How does a protein grip a surface where greasy side chains sit among positive charges and flexible amides? That is the problem posed by this site on BOLA2, a flowering-plant protein, which mixes leucines and isoleucines with lysines, arginines and glutamines. The binder here is a 126-residue nanobody. Every structure and every effect on binding comes from computation, not experiment.

The target sequence: MGVTKEQVESSLTSKLKPSHLEVTDTSGGCGASFVVEIVSEQFEGKRLLERHRLVNAALEEEMKEIHALSIKKAITPEQWKQQQESVEPKSEA

The starting nanobody: QVQLVESGGGSVQAGGSLRLSCAASGNTDGFATRGWFRQAPGKEREGVAALNELDGKTYYADSVKGRFTVSLDNAKNTVYLQMNSLKPEDTALYYCAADYDDDLELFLGGKGYLYWGQGTQVTVSA

The two are predicted to dock like this:
């Protein structure tokens, strides 16, 4: 019995209480590989590696069966707000 | 507020080398990618090199493979671009950029990068 998208979402929601969460199965439906985009206040003051460690810790049980986990984005709500307010820059000089 | 400041640009003869630096300041927590882009007069800005901070993987445009090297010094919060065997067609304004997203499309196309430097000029004479 493989890991489901819902199991990954449930664990991340419970442990990290994200304000935004996207989980995608990238293994062609085998449940062996996932990509995560997560926004949580718990990332405040933490560098990228530490943020990834928090995600991996939240998925400790799932990681026993998952072959690959990619964290596309791990940011705070403030950083996410800044991203939403940004306009893609073009050469302005 | 994040600031990216490039330095190390200048003039060099073809075949020469330059090393660009991009110092980041402010809240850079969560950055997943840093890259170098360039824009020659009258042309569109193009991606040159990028680095994924998590796994250390690098990407280079075909035109610079084997000649340019991107690297990161976490202690100094500075990304570098070592440019060897420079050619006149490398002449451009070089920009440093960074973003939270580690998606391949960010460093291939340059779209979606959240923070940009003001650029440093590189001029390569024949």
């Amino acid at each position: 019995m493989g890991v489901t998208k819902e199991q990954v979402e449930s664990s991340l929601t419970s442990k990290l209480k994200p304000s935004h969460l996207e989980v995608t199965d990238t293994s062609g439906g085998c449940g062996a590989s996932f990509v995560v985009e997560i926004v949580s206040e718990q990332f405040e003051g933490k560098r990228l590696l530490e943020r990834h460690r928090l995600v991996n810790a939240a998925l400790e049980e799932e990681m026993k069966e998952i072959h690959a986990l990619s964290i596309k984005k791990a940011i705070t709500p403030e950083q996410w707000k800044q991203q939403q307010e940004s306009v893609e820059p073009k050469s302005e000089a | 507020q994040v600031q990216l400041v490039e330095s190390g640009g200048g003039s060099v003869q073809a075949g020469g080398s330059l090393r660009l630096s991009c110092a980041a300041s402010g809240n850079t927590d969560g950055f997943a990618t840093r890259g170098w882009f360039r824009q020659a007069p009258g042309k569109e800005r193009e991606g040159v090199a990028a680095l994924n901070e998590l796994d250390g993987k690098t990407y280079y445009a075909d035109s610079v493979k084997g000649r340019f090297t991107v690297s990161l010094d976490n202690a100094k919060n500075t990304v570098y671009l070592q440019m060897n065997s420079l050619k006149p067609e490398d002449t451009a304004l070089y920009y440093c950029a960074a973003d939270y997203d580690d998606d391949l499309e960010l460093f291939l196309g340059g779209k979606g990068y959240l923070y940009w430097g003001q650029g440093t000029q590189v001029t390569v004479s024949a």

Numbering runs sequentially along each chain, without an antibody numbering scheme. In the starting model, the binder's CDR3 loop lays Tyr100 against target Ile75 and Gln79, forms a salt bridge from Asp101 to target Lys73, and pairs the backbone of Asp102 with that of target Lys72. Asp29 in CDR1 rests on target Lys46, Leu54 in CDR2 meets target His52, and the framework's Arg45 and Trp116 reach target Pro89.

Candidate 1, p.Phe31Met with p.Tyr100Met and p.Asp103Gln: predicted binding deteriorates versus the starting design. Binder Phe31 and Asp103 only graze the target beforehand, whereas Tyr100 is seated on target Ile75 and Gln79. The variant has no reliable pose, so losing that ring is only a plausible cause. The starting design stays.

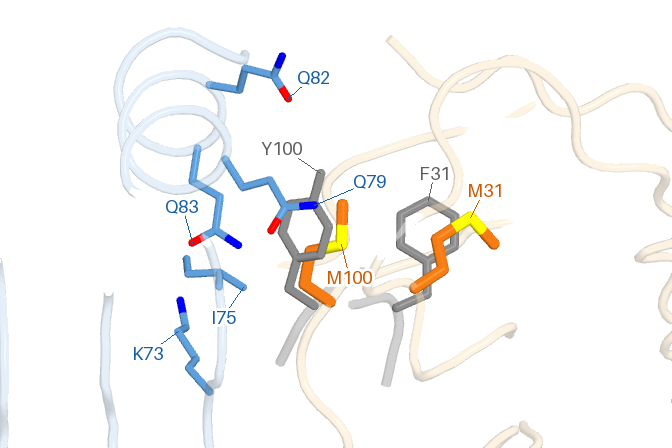
The p.Tyr100Met and p.Phe31Met replacements with target Ile75, Gln79 and Gln83, showing old side chains in gray, new ones in orange and target residues in blue. The close-ups each come from a single predicted structure, whose polar contacts are dashed; the text goes by what most predictions agree on, which may be fewer bonds.

For candidate 2, with p.Asp102Asn and p.Tyr113Thr in CDR3, predicted binding improves greatly. Asn102 keeps the backbone hydrogen bond to target Lys72, packs against that residue, and adds hydrogen bonds to target Ser70 and the Ile71 backbone. An amide can donate hydrogen bonds where a carboxylate only accepts them, which may suit this stretch. Thr113 also meets target Gln83, where tyrosine had no lasting contact. Either could be responsible, and both enter the best design so far.

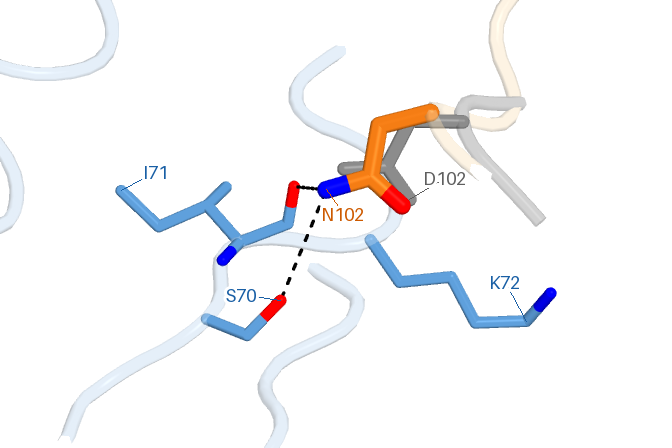
The p.Asp102Asn replacement beside target Ser70, Ile71 and Lys72.

Candidate 3's combination of p.Gly30Ile, p.Tyr100His and p.Thr113Asn seems to hurt predicted binding badly. Gly30 in CDR1 skims target Leu48, Arg51 and Ala74, so a branched side chain may not fit. The other replacements alter binder residues that both lean on target Gln83. With no dependable pose, these effects cannot be separated.

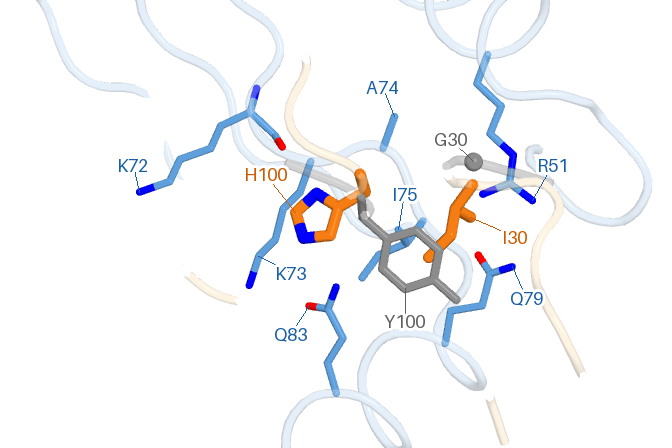
The p.Tyr100His and p.Gly30Ile replacements with target Arg51, Ala74, Ile75 and Gln79.

Honestly, candidate 4, p.Gly30Ser with p.Asp99Glu, looks like a long step backward in the prediction. Both changes are chemically modest, and binder Asp99 only brushes target Gln83, yet no convincing complex emerges. Perhaps binder position 30 needs glycine's backbone freedom as well as its size, though the longer acid could also matter.

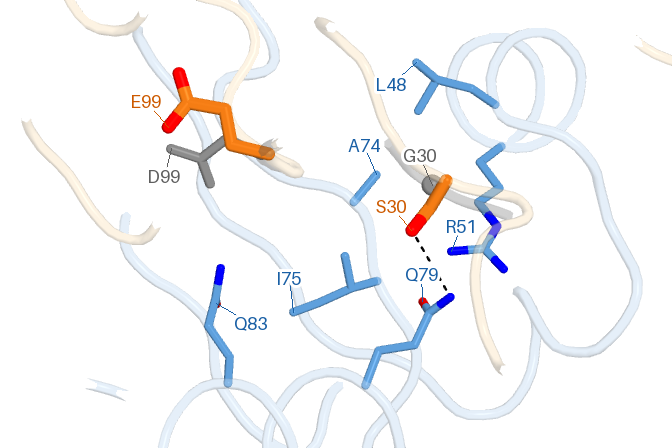
The p.Gly30Ser and p.Asp99Glu replacements with target Leu48, Arg51, Ala74 and Gln83.

Where p.Asp29Leu and p.Asp101Thr are made, in candidate 5, predicted affinity slips. Leu29 keeps the aspartate's contacts, adding packing with target Gly45 and a backbone hydrogen bond to target Arg51, while binder Asn27 bonds to target Gln79. Thr101, however, gives up the salt bridge that Asp101 now makes with target Lys72. Removing two acids beside so many basic residues probably outweighs the gains.

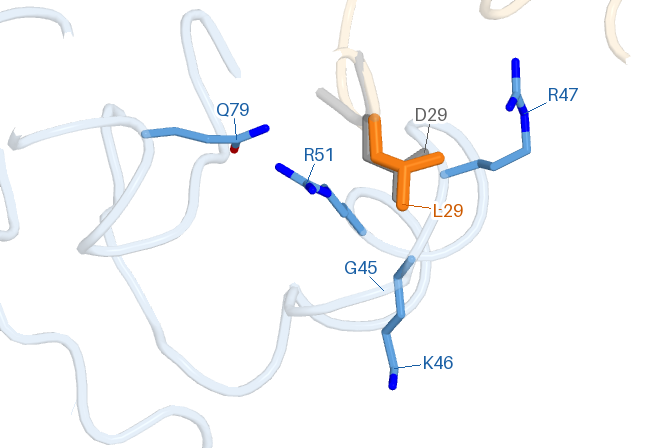
The p.Asp29Leu replacement among target Gly45, Lys46, Arg47, Arg51 and Gln79.

My reading of candidate 6 is that p.Asp29Asn with p.Leu106Arg leaves predicted binding about unchanged. Asn29 preserves the packing on target Lys46 and Arg47 and the backbone hydrogen bond to target Gln79, suggesting that charge is dispensable there. In CDR3, Arg106 puts a like charge near target Lys72, which leucine only grazed, without an evident net cost. Neither replacement is kept.

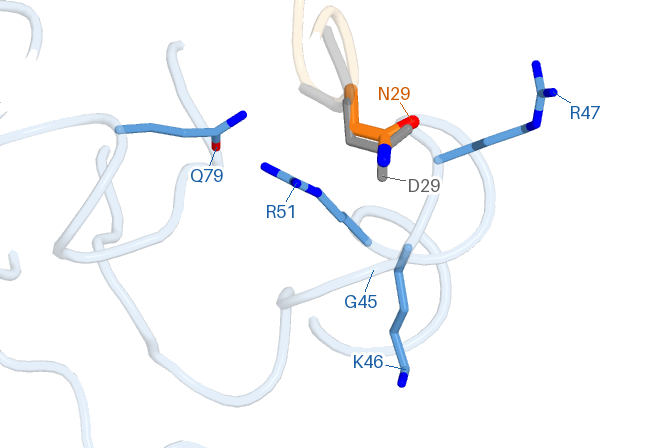
The p.Asp29Asn replacement with target Lys46, Arg47 and Gln79.

Candidate 7, p.Tyr100Trp with p.Leu108Trp and p.Thr113Ser: modelled binding falls below the best design so far. Trp100 retains target Ile75, Gln79 and Gln83 but loses Lys73, and binder Asn102 loses its bond to the target's Ile71 backbone. Against that, Ser113 adds a hydrogen bond to target Gln83 and reaches Val87, and CDR1 gains hydrogen bonds. Binder position 108 has no steady contact either way. This mixed picture identifies no culprit.

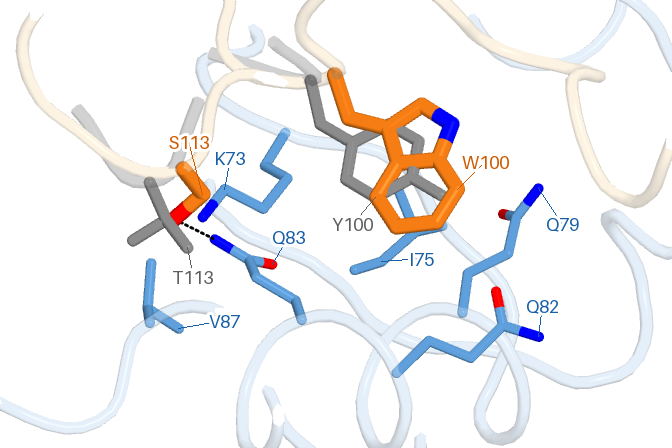
The p.Tyr100Trp and p.Thr113Ser replacements with target Ile75, Gln79, Gln83 and Val87.

For candidate 8, carrying p.Phe31Tyr and p.Tyr100Gly, binding is predicted to deteriorate sharply. Glycine removes the whole side chain that covers target Lys73, Ile75, Gln79 and Gln83, and may loosen CDR3. That seems more damaging than adding a hydroxyl to a ring at the edge of target Leu48, but there is no trustworthy pose to check.

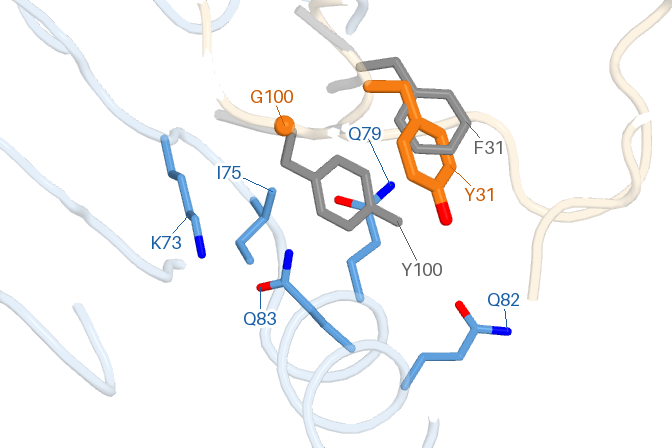
The p.Tyr100Gly and p.Phe31Tyr replacements, laid onto the earlier design's pose, with target Lys73, Ile75, Gln79 and Gln83.

In candidate 9, p.Tyr100Gln and p.Asn102Thr seem to hurt computed binding severely. Gln100 keeps only target Ile75 from the tyrosine's broad footprint. Thr102 still bonds to the backbones of target Ile71 and Lys72, but loses the Ser70 bond and the Lys72 packing, and binder Leu54 leaves target His52. Those backbone bonds apparently cannot make up for thinner packing.

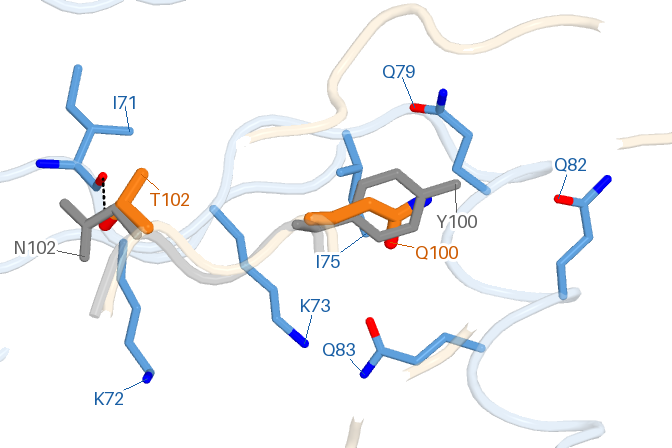
The p.Tyr100Gln and p.Asn102Thr replacements with target Ile71, Lys72, Ile75 and Gln79.

Candidate 10, p.Asn27Asp with p.Gly30Lys, frankly looks like a major setback for predicted binding. Both CDR1 positions start with only glancing contacts, Asn27 at target Gln79, and the variant cannot be placed with confidence. Lysine would bring bulk and positive charge toward target Arg51, a likely mismatch.

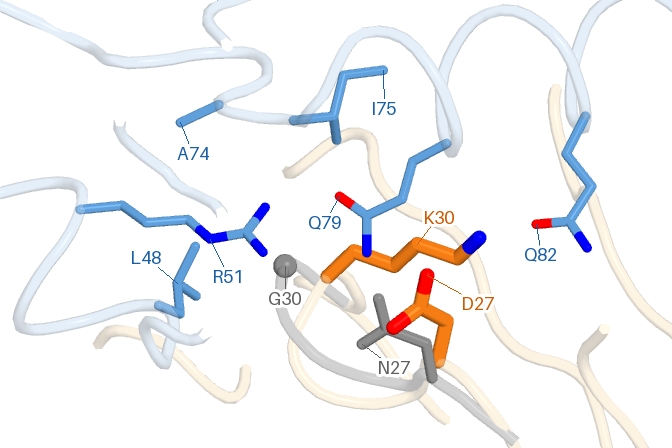
The p.Gly30Lys and p.Asn27Asp replacements, laid onto the earlier design's pose, with target Leu48, Arg51, Ala74 and Gln79.

With p.Leu54Gln and p.Asn102Met, candidate 11's expected affinity drops. Gln54 in CDR2 stays on target His52 but loses the leucine's hydrophobic contact with target Leu49. Met102 holds on to target Lys72 through both backbone and packing, yet cannot donate the amide's hydrogen bonds to target Ser70 and Ile71. A new bond from binder Asn27 to target Gln79 apparently does not compensate.

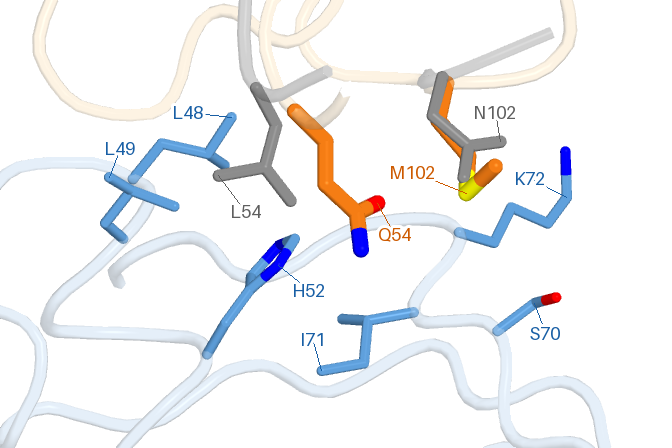
The p.Asn102Met and p.Leu54Gln replacements with target Leu49, His52, Ser70, Ile71 and Lys72.

The expectation for candidate 12 is that p.Gly30Tyr, p.Asp101Trp and p.Leu106Gln weaken binding greatly. No credible pose results. Binder Leu106 had little contact to lose, so likelier causes are a ring crowding target Leu48 and Arg51 from position 30 and the loss of the acid paired with target Lys72.

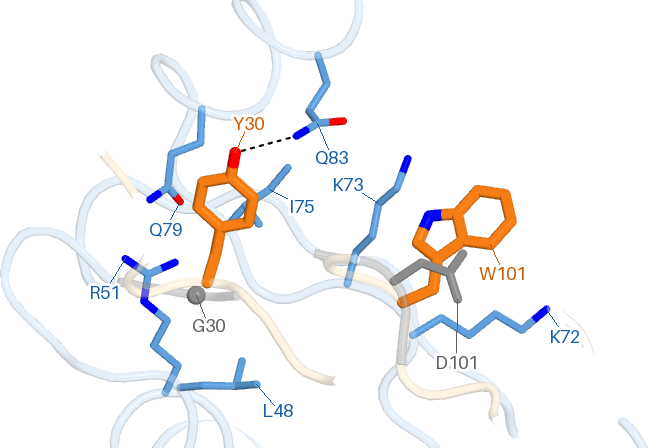
The p.Gly30Tyr and p.Asp101Trp replacements with target Leu48, Arg51, Lys72 and Lys73.

Candidate 13, p.Gly30Arg with p.Leu54Asn: predicted binding deteriorates steeply versus the best design so far. Arginine may crowd and repel target Arg51, while asparagine is a polar substitute for the leucine resting on target Leu49 and His52. Both ideas rely on the earlier contacts, since this variant's placement is uncertain.

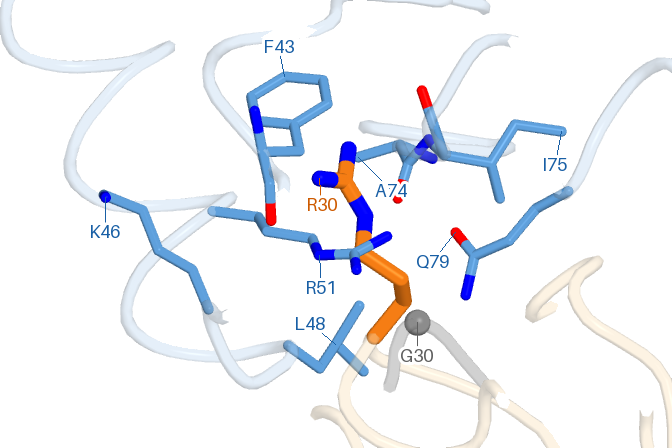
The p.Gly30Arg replacement, laid onto the earlier design's pose, with target Lys46, Leu48, Arg51 and Ala74.

For candidate 14, with p.Gly30Glu and p.Asp101Val, modelled binding is far poorer. An acid might seem a natural partner for target Arg51, but no reliable complex appears. Valine also removes the salt bridge to target Lys72, which muddies the comparison. Still, setbacks with either charge at binder position 30 point toward a problem of space or backbone shape.

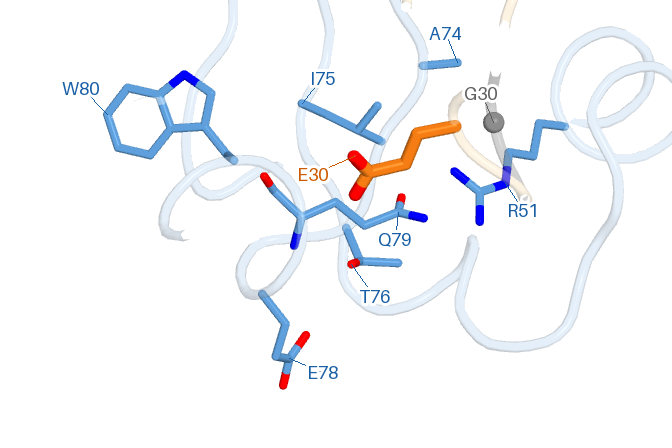
The p.Gly30Glu replacement, laid onto the earlier design's pose, with target Arg51, Ala74, Ile75 and Gln79.

Candidate 15's pairing of p.Ala32Tyr and p.Tyr100Asp seems to hurt predicted binding. In CDR1, where alanine hardly reached target Leu48, Tyr32 packs against target Leu48 and His52 and hydrogen-bonds to His52 and the Ile71 backbone. Asp100 gains a salt bridge to target Lys73 and keeps Ile75, but abandons Gln79 and Gln83. The lost ring probably costs more than these additions return, and candidate 2 remains the best design so far.

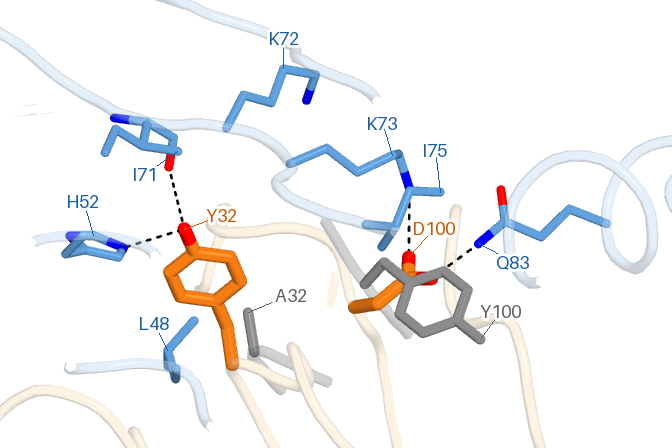
The p.Tyr100Asp and p.Ala32Tyr replacements with target Leu48, His52, Ile71, Lys73 and Ile75.

Honestly, candidate 16, p.Ala32Tyr with p.Tyr115Thr, looks like an improvement in predicted binding. Tyr32 again lies against target Leu48 and His52 and bonds to the histidine, this time with binder Tyr100 intact. Position 115 in CDR3 stays peripheral. Elsewhere in the binder, Asp101 switches from target Lys72 to Lys73, Thr113 bonds to target Gln83, Tyr95 meets target Pro89, and Leu54 leaves target His52. Filling the space beyond alanine is an attractive explanation, though untested alone. Both replacements carry forward.

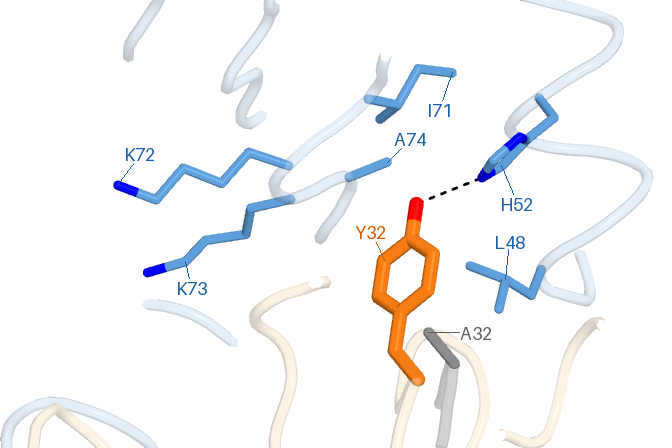
The p.Ala32Tyr replacement beside target Leu48, His52 and Ile71.

Where candidate 17 introduces p.Asn27Leu, p.Gly30Arg and p.Gly110Thr, computed affinity plunges. All three original residues touch the target lightly, with Gly30 now also near target Ile75 and Gly110 near target Glu88. The variant has no dependable pose, as with every earlier loss of Gly30, although the other replacements may contribute.

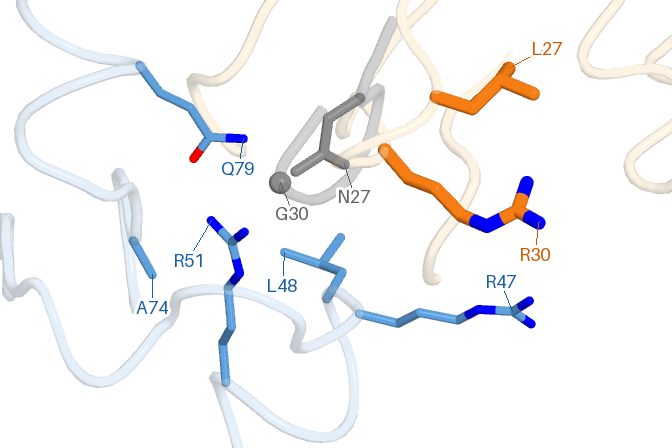
The p.Gly30Arg and p.Asn27Leu replacements, laid onto the earlier design's pose, with target Arg47, Leu48, Arg51 and Gln79.

My reading of candidate 18 is that p.Thr33Tyr, p.Gly109Ser and p.Lys111Arg together strengthen predicted binding. None of these CDR1 and CDR3 positions touches the target consistently, before or after, so the contacts do not explain the gain. All three join the best design so far.

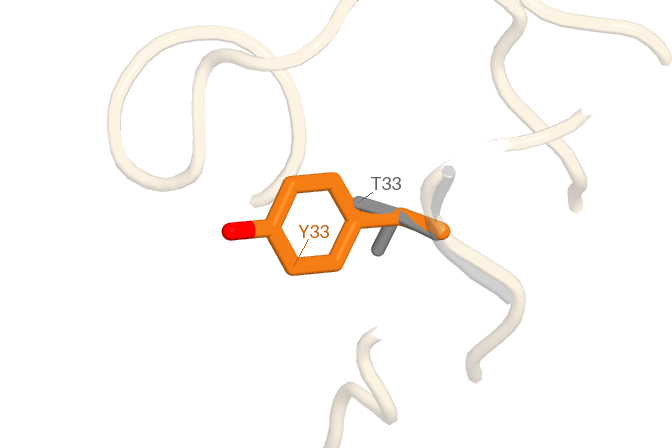
The p.Thr33Tyr replacement, with no target residue close enough to be drawn.

Candidate 19, p.Tyr100Trp with p.Thr113Ser: predicted binding improves over the best design so far. The larger ring keeps target Ile75, Gln79 and Gln83 and extends to Gln82. Ser113 still packs against target Gln83 but loses threonine's hydrogen bonds to it. Binder Asp101 now bonds to that glutamine and binder Asn27 to target Gln79, while framework Trp116 leaves target Glu88. Both replacements are kept. The same pair fared worse in candidate 7, so either the accompanying p.Leu108Trp or the different surrounding sequence presumably mattered there.

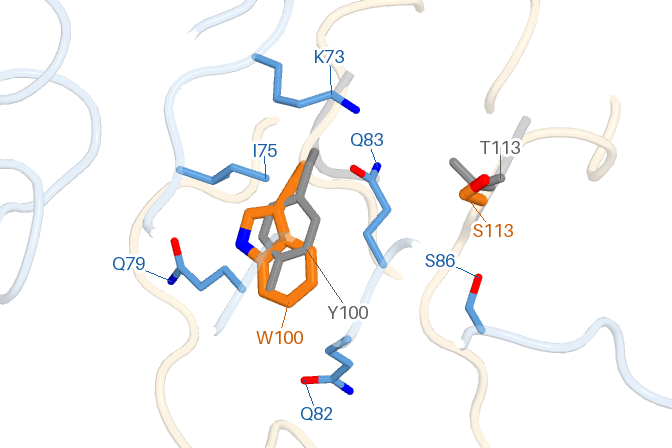
The p.Tyr100Trp and p.Thr113Ser replacements with target Ile75, Gln79, Gln82 and Gln83.

Candidate 19 is the best design overall, with a confidently modelled interface and far better predicted binding than the start. Relative to that start, it carries p.Ala32Tyr, p.Thr33Tyr, p.Tyr100Trp, p.Asp102Asn, p.Gly109Ser, p.Lys111Arg, p.Tyr113Ser and p.Tyr115Thr.

Its sequence: QVQLVESGGGSVQAGGSLRLSCAASGNTDGFYYRGWFRQAPGKEREGVAALNELDGKTYYADSVKGRFTVSLDNAKNTVYLQMNSLKPEDTALYYCAADWDNDLELFLSGRGSLTWGQGTQVTVSA

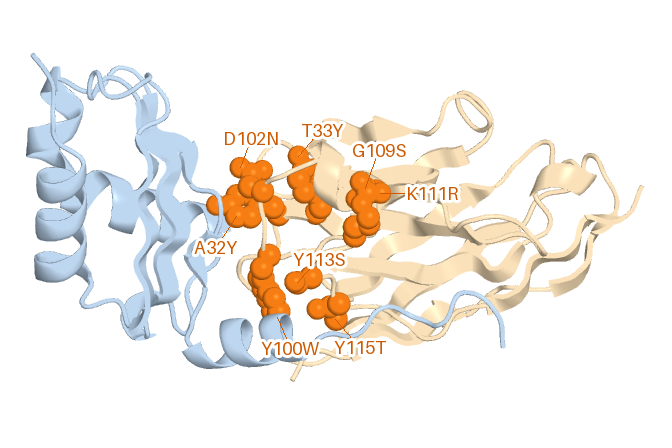
The whole final complex, with the target in pale blue, the binder in pale orange and side chains that differ from the start as orange spheres.

The predictions favor a binder that combines broad aromatic packing with well-placed hydrogen bonds. In CDR3, that means tyrosine or tryptophan at 100 to cover target Ile75, Gln79 and Gln83, aspartate at 101 to pair with target Lys72 or Lys73, and asparagine at 102 to engage the backbone around target Ile71 and Lys72. A small serine or threonine at binder position 113 suits target Gln83.

In the other loops, they favor tyrosine at 32 and leucine at 54 against target Leu48 and His52, asparagine at 27 for target Gln79, and either aspartate or asparagine at 29 beside target Lys46 and Arg47. Framework Arg45, Tyr95 and Trp116, never varied here, gather around target Pro89.

Because replacements always come in groups, each preference is an inference. The patterns to avoid are nevertheless consistent: predicted binding falls in every candidate that removes the acid at binder position 101, makes 54 polar, replaces Asn102, or gives up the large aromatic ring at 100, and it falls steeply whenever binder position 30 is anything but glycine.